Biochemist: A lone tryptophan sits in a loop of our target, a WXG100 family type VII secretion target from Nocardia.

The target reads: MKYTKQVHDQLISEMDQYYTDLDGYKDAFVAARDKLVSRAWEENEALESFTVKANSLLEELNDTHTKMQALRNAIDGAFNNAFAADKKVYNSF

The starting minibinder, our first template for swaps, reads: MLLLYLKLVKKTIKMAKDAMKALKKQEDALDEEDEDDDEEEKKAKKAKKAKIKDARAILQDLYNNAKAAAKHLKKPAPKEEKEVAAALKLLQ

Backbone model:
Amino acid sequence: MKYTKQVHDQLISEMDQYYTDLDGYKDAFVAARDKLVSRAWEENEALESFTVKANSLLEELNDTHTKMQALRNAIDGAFNNAFAADKKVYNSF
Amino acid sequence: MLLLYLKLVKKTIKMAKDAMKALKKQEDALDEEDEDDDEEEKKAKKAKKAKIKDARAILQDLYNNAKAAAKHLKKPAPKEEKEVAAALKLLQ
Repeated sequence: MKYTKQVHDQLISEMDQYYTDLDGYKDAFVAARDKLVSRAWEENEALESFTVKANSLLEELNDTHTKMQALRNAIDGAFNNAFAADKKVYNSF
Repeated sequence: MLLLYLKLVKKTIKMAKDAMKALKKQEDALDEEDEDDDEEEKKAKKAKKAKIKDARAILQDLYNNAKAAAKHLKKPAPKEEKEVAAALKLLQ
């Protein structure tokens, strides 16, 4: 299959849908962590252990999300530059 | 990148399950009440059990959300990864 504008737009749309779905999961995760913290669970080793691990996991989620967004933007930018170059050649006549 | 997200979601499932198991142990230990406990001690134990049950419910909801996310992520990944790799090759 050739990489056309239609294929490119569908790929970007699918990547954007994954970002939306994963943002929803991240929000649910943060909400659960915040609820547990707001309950003032002082001296509960199980909840303290969970919170430490949750903060680390959230950092990994945010880093992964940033890298996927950067990849999506690089693909979209490269395509738009290639598409603009083709238009330039056509119009220079 | 989808495999990395799936890995993190699976880690959430394990974390929530482990925390719920540990909280269940705490709740069971409180159920071994001494009949010599006075009323103030009984009230304190009851309040602590309610907090533990509330925390377990929050973790159960997170566990359920994470399992749903993991199921969703398993289904779409191979096609989209192929399309991303192909796009990067064609745009270089």

Structural biologist: That is the target's Trp41, which meets the binder's second helix. All structures and outcomes here are computed, with no assay behind them.

Biochemist: Is leucine 62 to phenylalanine, with leucine 90 to glutamate, bad news for binding?

Structural biologist: Neither good nor bad, by prediction. In the second helix, Phe62 trades the target's Phe50 for Tyr25 and Ala28, while Glu90 lets go of target Tyr3. The template stays.

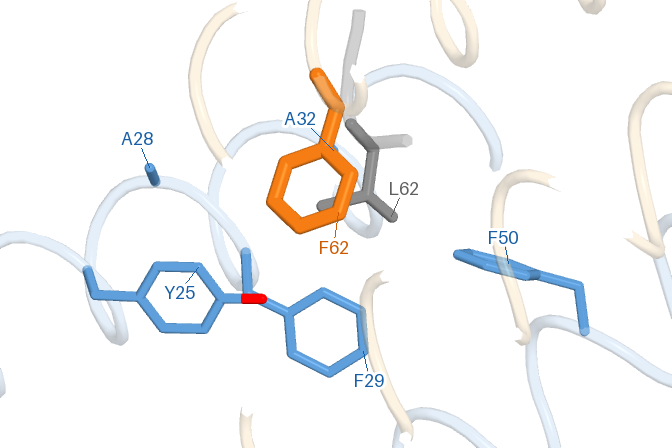
Leucine 62 to phenylalanine near target Tyr25, Phe29 and Phe50, with the old side chain gray, the new orange and target residues blue. Here and below, any dashes link polar atoms that lie close in one sampled model; a bond that most other predictions lack is treated as absent in the text.

Biochemist: Does histidine 72 to tyrosine hurt or help?

Structural biologist: It helps predicted binding. This second-helix position keeps its hydrogen bond to target Asp21 and now also packs against that residue and Tyr18, so the larger ring probably fits more snugly. This becomes the template.

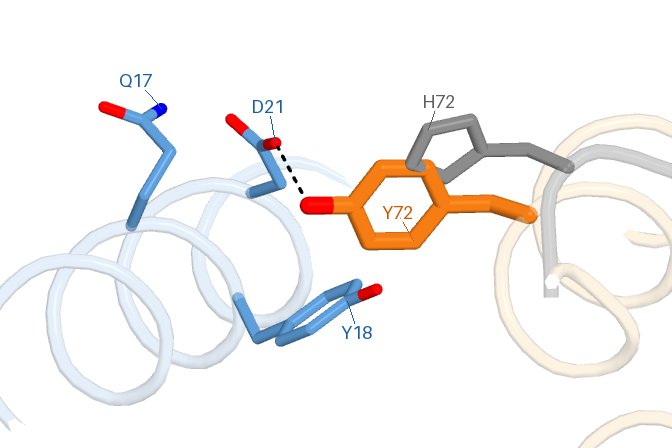
Histidine 72 to tyrosine, beside target Tyr18 and Asp21.

Biochemist: Does the candidate with asparagine 65 to glutamate bind less or more avidly?

Structural biologist: About equally, as modelled. Either side chain rests against target Ala28, which offers the charge no partner.

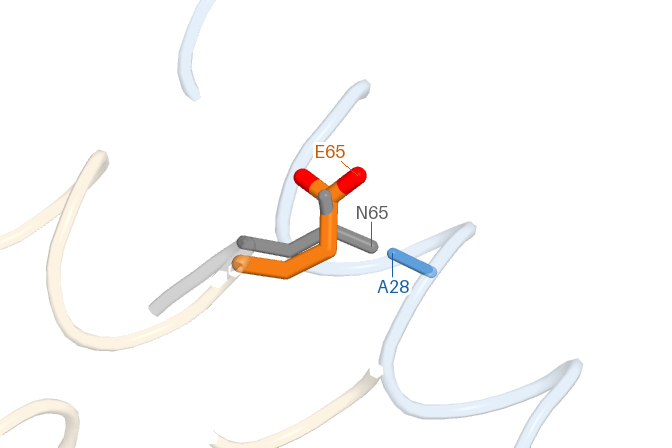
Asparagine 65 to glutamate, beside target Ala28.

Biochemist: With glutamine 26 to glutamate and tyrosine 72 to proline, does the binder hold on differently?

Structural biologist: Yes, its predicted hold is far weaker. In the first helix, Glu26 preserves the hydrogen bond to target Asn44, but Pro72 abandons target Tyr18 and Asp21. Proline also disrupts helices, making it the likelier culprit, though neither swap is isolated.

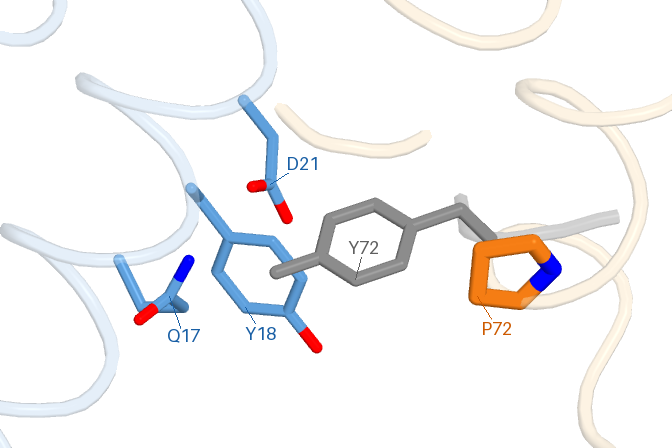
Tyrosine 72 to proline, near target Tyr18 and Asp21.

Biochemist: What is the effect of leucine 73 to lysine with leucine 88 to isoleucine?

Structural biologist: Negative, by prediction. Lys73 gains a salt bridge to target Asp21 but leaves target Leu22, while position 88 still touches target Ile75. The charge pair may not repay the lost hydrophobic packing.

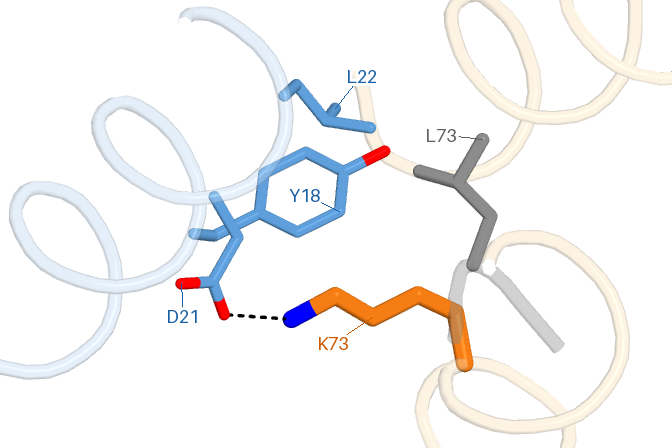
Leucine 73 to lysine, with target Tyr18, Asp21 and Leu22.

Biochemist: Is glutamate 81 to lysine bad news?

Structural biologist: No, predicted binding hardly moves. This second-helix position has no lasting target contact with either charge.

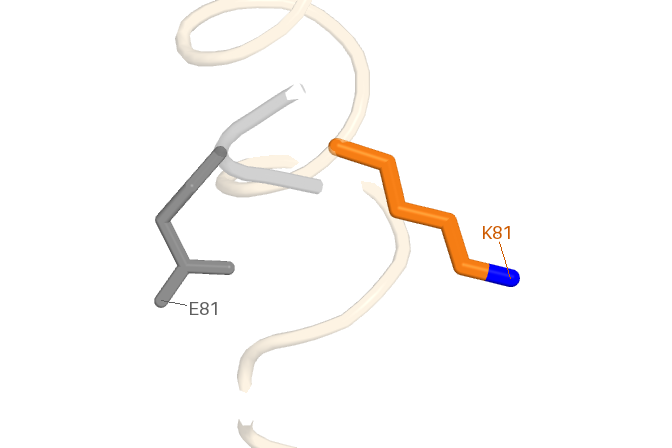
Glutamate 81 to lysine, with the old binder overlaid on the new pose and no target residue nearby.

Biochemist: Say whether glutamine 26 to histidine, with proline 78 to arginine, hurts or helps.

Structural biologist: It helps in the prediction, and both swaps enter the template. His26 retains the hydrogen bond to target Asn44. Arg78 gives up proline's contacts with target Glu14 and Tyr18, but binder Lys79 now pairs with that glutamate and binder Pro76 meets that tyrosine. Removing a proline may let this stretch resettle, though the credit cannot be divided.

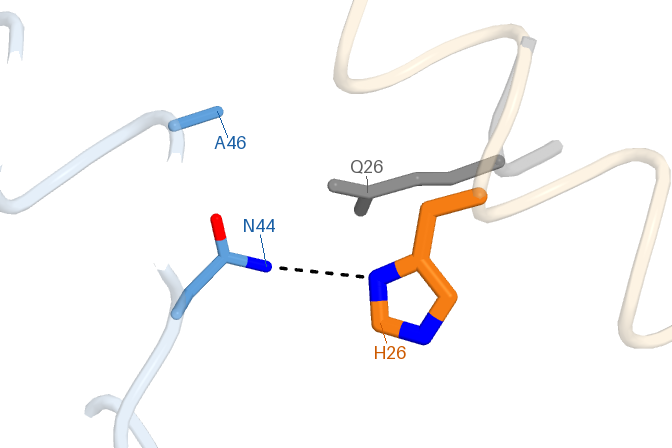
Glutamine 26 to histidine, near target Asn44 and Ala46.

Biochemist: Take threonine 12 to isoleucine, methionine 15 to isoleucine and proline 76 to valine. Is binding less or more avid?

Structural biologist: More avid, as modelled, so all three join the template. In the first helix, Ile12 loses a hydrogen bond to target Tyr25, keeps Phe29 and adds Leu57. Ile15 covers the same target patch as methionine: Phe50, Lys53, Ala54 and Leu57. Val76 stays against target Tyr18. Better hydrophobic fit or a less strained second helix could each contribute.

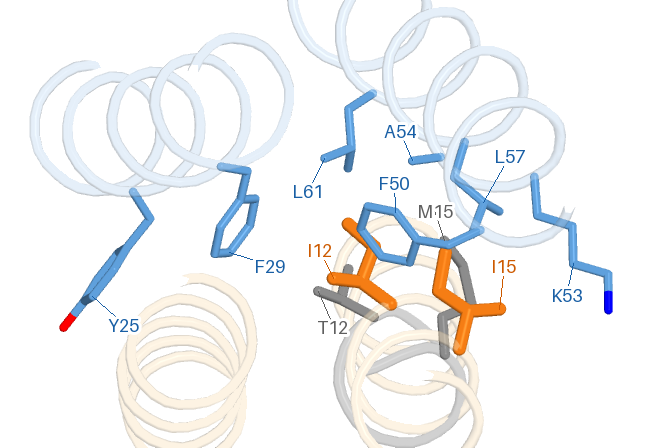
Methionine 15 to isoleucine and threonine 12 to isoleucine, among target Phe29, Phe50 and Leu57.

Biochemist: Does alanine 55 to phenylalanine, with alanine 85 to serine, change the hold?

Structural biologist: Not really, by prediction. Phe55 keeps the target's Trp41 and Leu47 and adds Leu36 and Arg39, while position 85 remains off the interface. The extra contacts bring no evident gain.

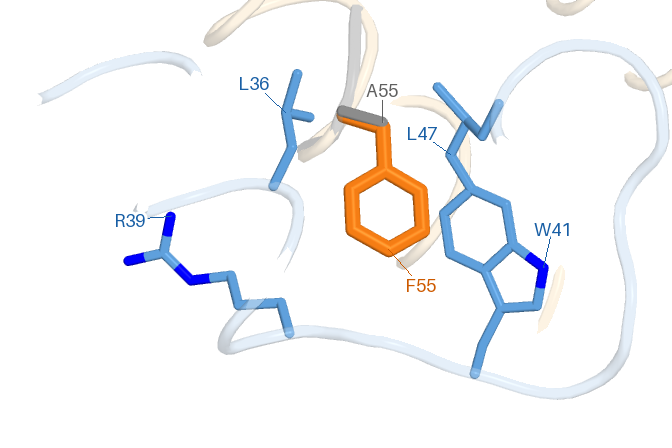
Alanine 55 to phenylalanine, amid target Leu36, Arg39, Trp41 and Leu47.

Biochemist: What is the effect of isoleucine 15 to tyrosine with leucine 91 to tryptophan?

Structural biologist: Negative for computed binding. Tyr15 loses target Ala54, and Trp91 keeps the target's Tyr3, Ala78 and Phe79. Binder Val84 meanwhile parts from target Met15, Leu71 and Ile75, suggesting that added bulk props the surfaces apart.

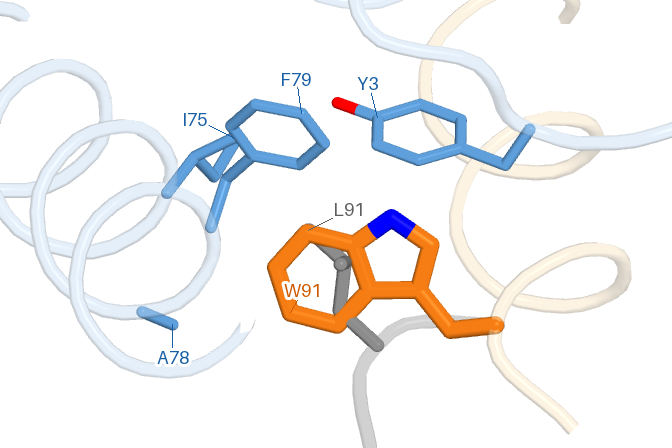
Leucine 91 to tryptophan, near target Tyr3, Ala78 and Phe79.

Biochemist: Is aspartate 54 to tyrosine, with glutamate 80 to isoleucine, bad news?

Structural biologist: Yes, predicted binding falls. Tyr54 replaces a salt bridge to target Arg39 with a hydrogen bond and packing, and leaves target Trp41. Ile80 reaches target Met15 as well as Tyr18. The lost charge pair is a plausible cause, though not isolated.

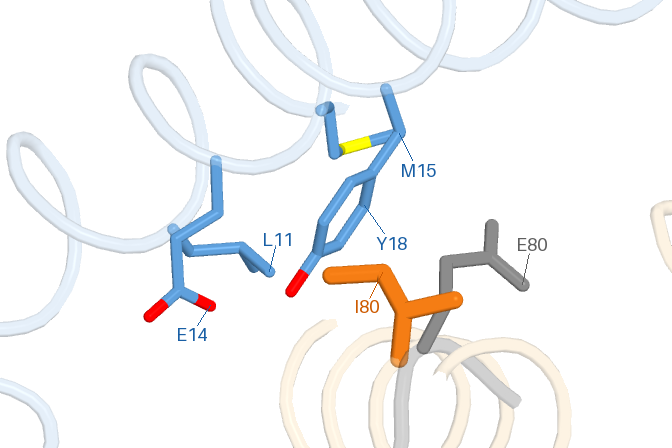
Glutamate 80 to isoleucine, near target Glu14, Met15 and Tyr18.

Biochemist: Do histidine 26 to glutamine, alanine 85 to serine and leucine 90 to phenylalanine hurt or help?

Structural biologist: Neither, as modelled. Gln26 hydrogen-bonds to target Asn44, which the template's histidine now only grazes. Ser85 finds no partner, and Phe90 leans on target Tyr3 as leucine does.

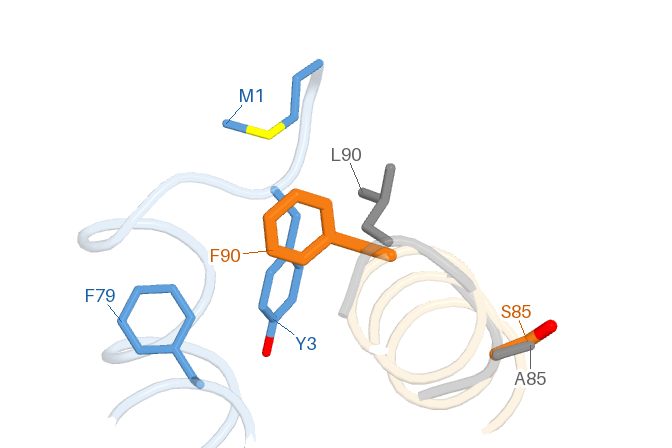
Leucine 90 to phenylalanine and alanine 85 to serine, with target Met1, Tyr3 and Phe79.

Biochemist: Does isoleucine 12 to glutamate make binding less or more avid?

Structural biologist: The prediction is about equal. Glu12 keeps target Phe29 but drops Leu57, which binder Leu8 picks up. Position 12 apparently need not be hydrophobic.

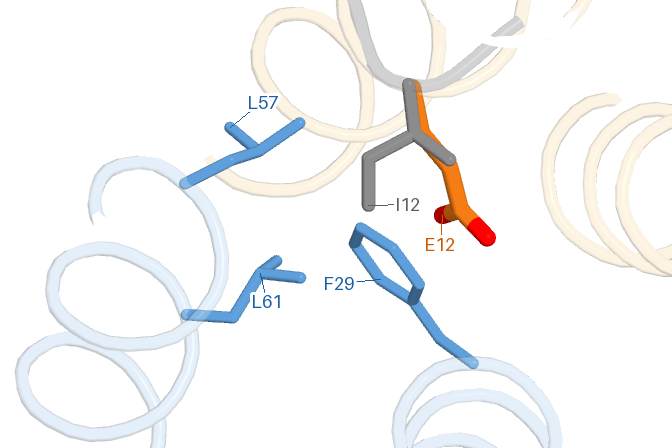
Isoleucine 12 to glutamate, near target Phe29, Leu57 and Leu61.

Biochemist: With leucine 4 to isoleucine, asparagine 65 to isoleucine and alanine 69 to aspartate, does the hold change?

Structural biologist: Yes, this candidate is expected to hold less well. Position 4 still just brushes target Thr64, and Ile65 settles against target Ala28 and Phe29. Asp69 brings charge to target Tyr25, alanine's partner, and to Phe29, while binder Tyr5 loses its hydrogen bonds to the target. Burying an acid against aromatic rings may be the cost.

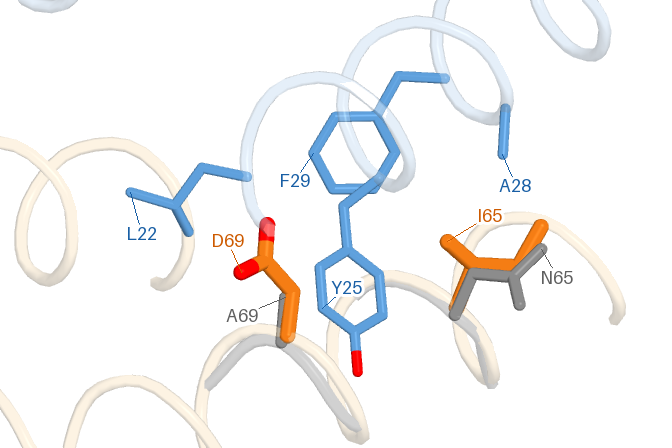
Asparagine 65 to isoleucine and alanine 69 to aspartate, by target Tyr25, Ala28 and Phe29.

Biochemist: What does leucine 8 to valine do to binding?

Structural biologist: Neutral is the prediction. The smaller first-helix side chain still reaches the target's Glu60 and Leu61, and also meets Leu57.

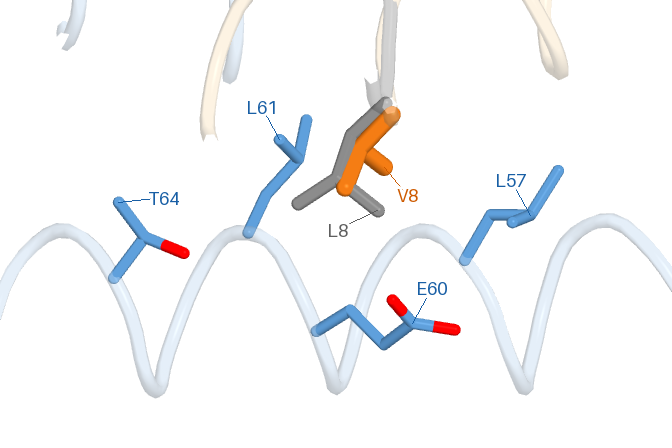
Leucine 8 to valine, beside target Leu57, Glu60 and Leu61.

Biochemist: Are isoleucine 12 to leucine, alanine 55 to leucine and valine 76 to tyrosine bad news?

Structural biologist: Neither good nor bad, as computed. Leu12 keeps target Phe29 and Leu57, Tyr76 keeps target Tyr18, and Leu55 adds target Leu36 and Arg39. Again, enlarging position 55 brings no apparent benefit.

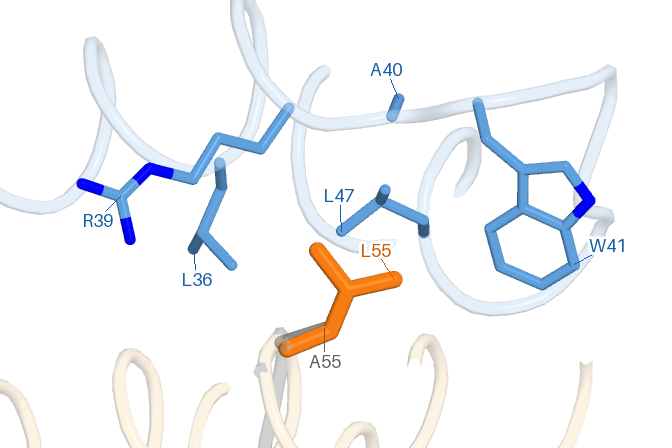
Alanine 55 to leucine, near target Leu36, Arg39 and Trp41.

Biochemist: Which candidate is best overall?

Structural biologist: The template carrying Ile12, Ile15, His26, Tyr72, Val76 and Arg78. It is predicted to bind far better than the start, with a confidently modelled interface.

It reads: MLLLYLKLVKKIIKIAKDAMKALKKHEDALDEEDEDDDEEEKKAKKAKKAKIKDARAILQDLYNNAKAAAKYLKKVARKEEKEVAAALKLLQ

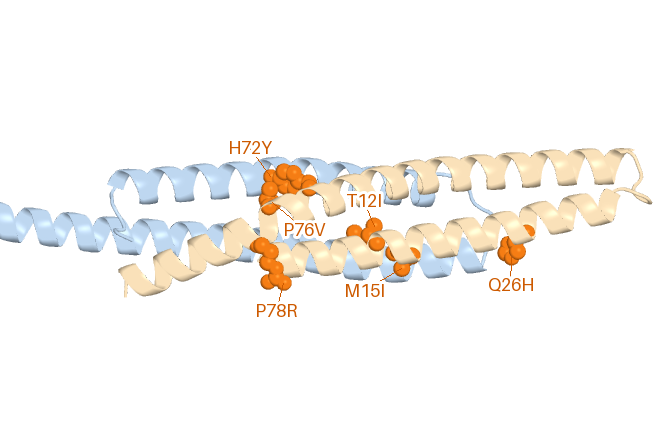
The final complex, with the target pale blue, the binder pale orange and side chains changed from the start as orange spheres.

Biochemist: So what does this target want?

Structural biologist: The predictions favor a long, mostly aliphatic face: binder Ile15, Leu59 and Leu62 around target Phe50, Leu73 on target Leu22, and Val84 and Leu91 against the target's terminal helices. They favor tyrosines at binder positions 5 and 72 that both pack and hydrogen-bond, and salt bridges from binder Asp54 and Lys79 to target Arg39 and Glu14. Binder positions 8, 12, 55, 81 and 90 tolerate variety.

The cautions are inferences from combined swaps: avoid proline in the second helix, especially at 72, charge at 69 or 73, large aromatics at 15 and 91 together, and losing the acid at 54.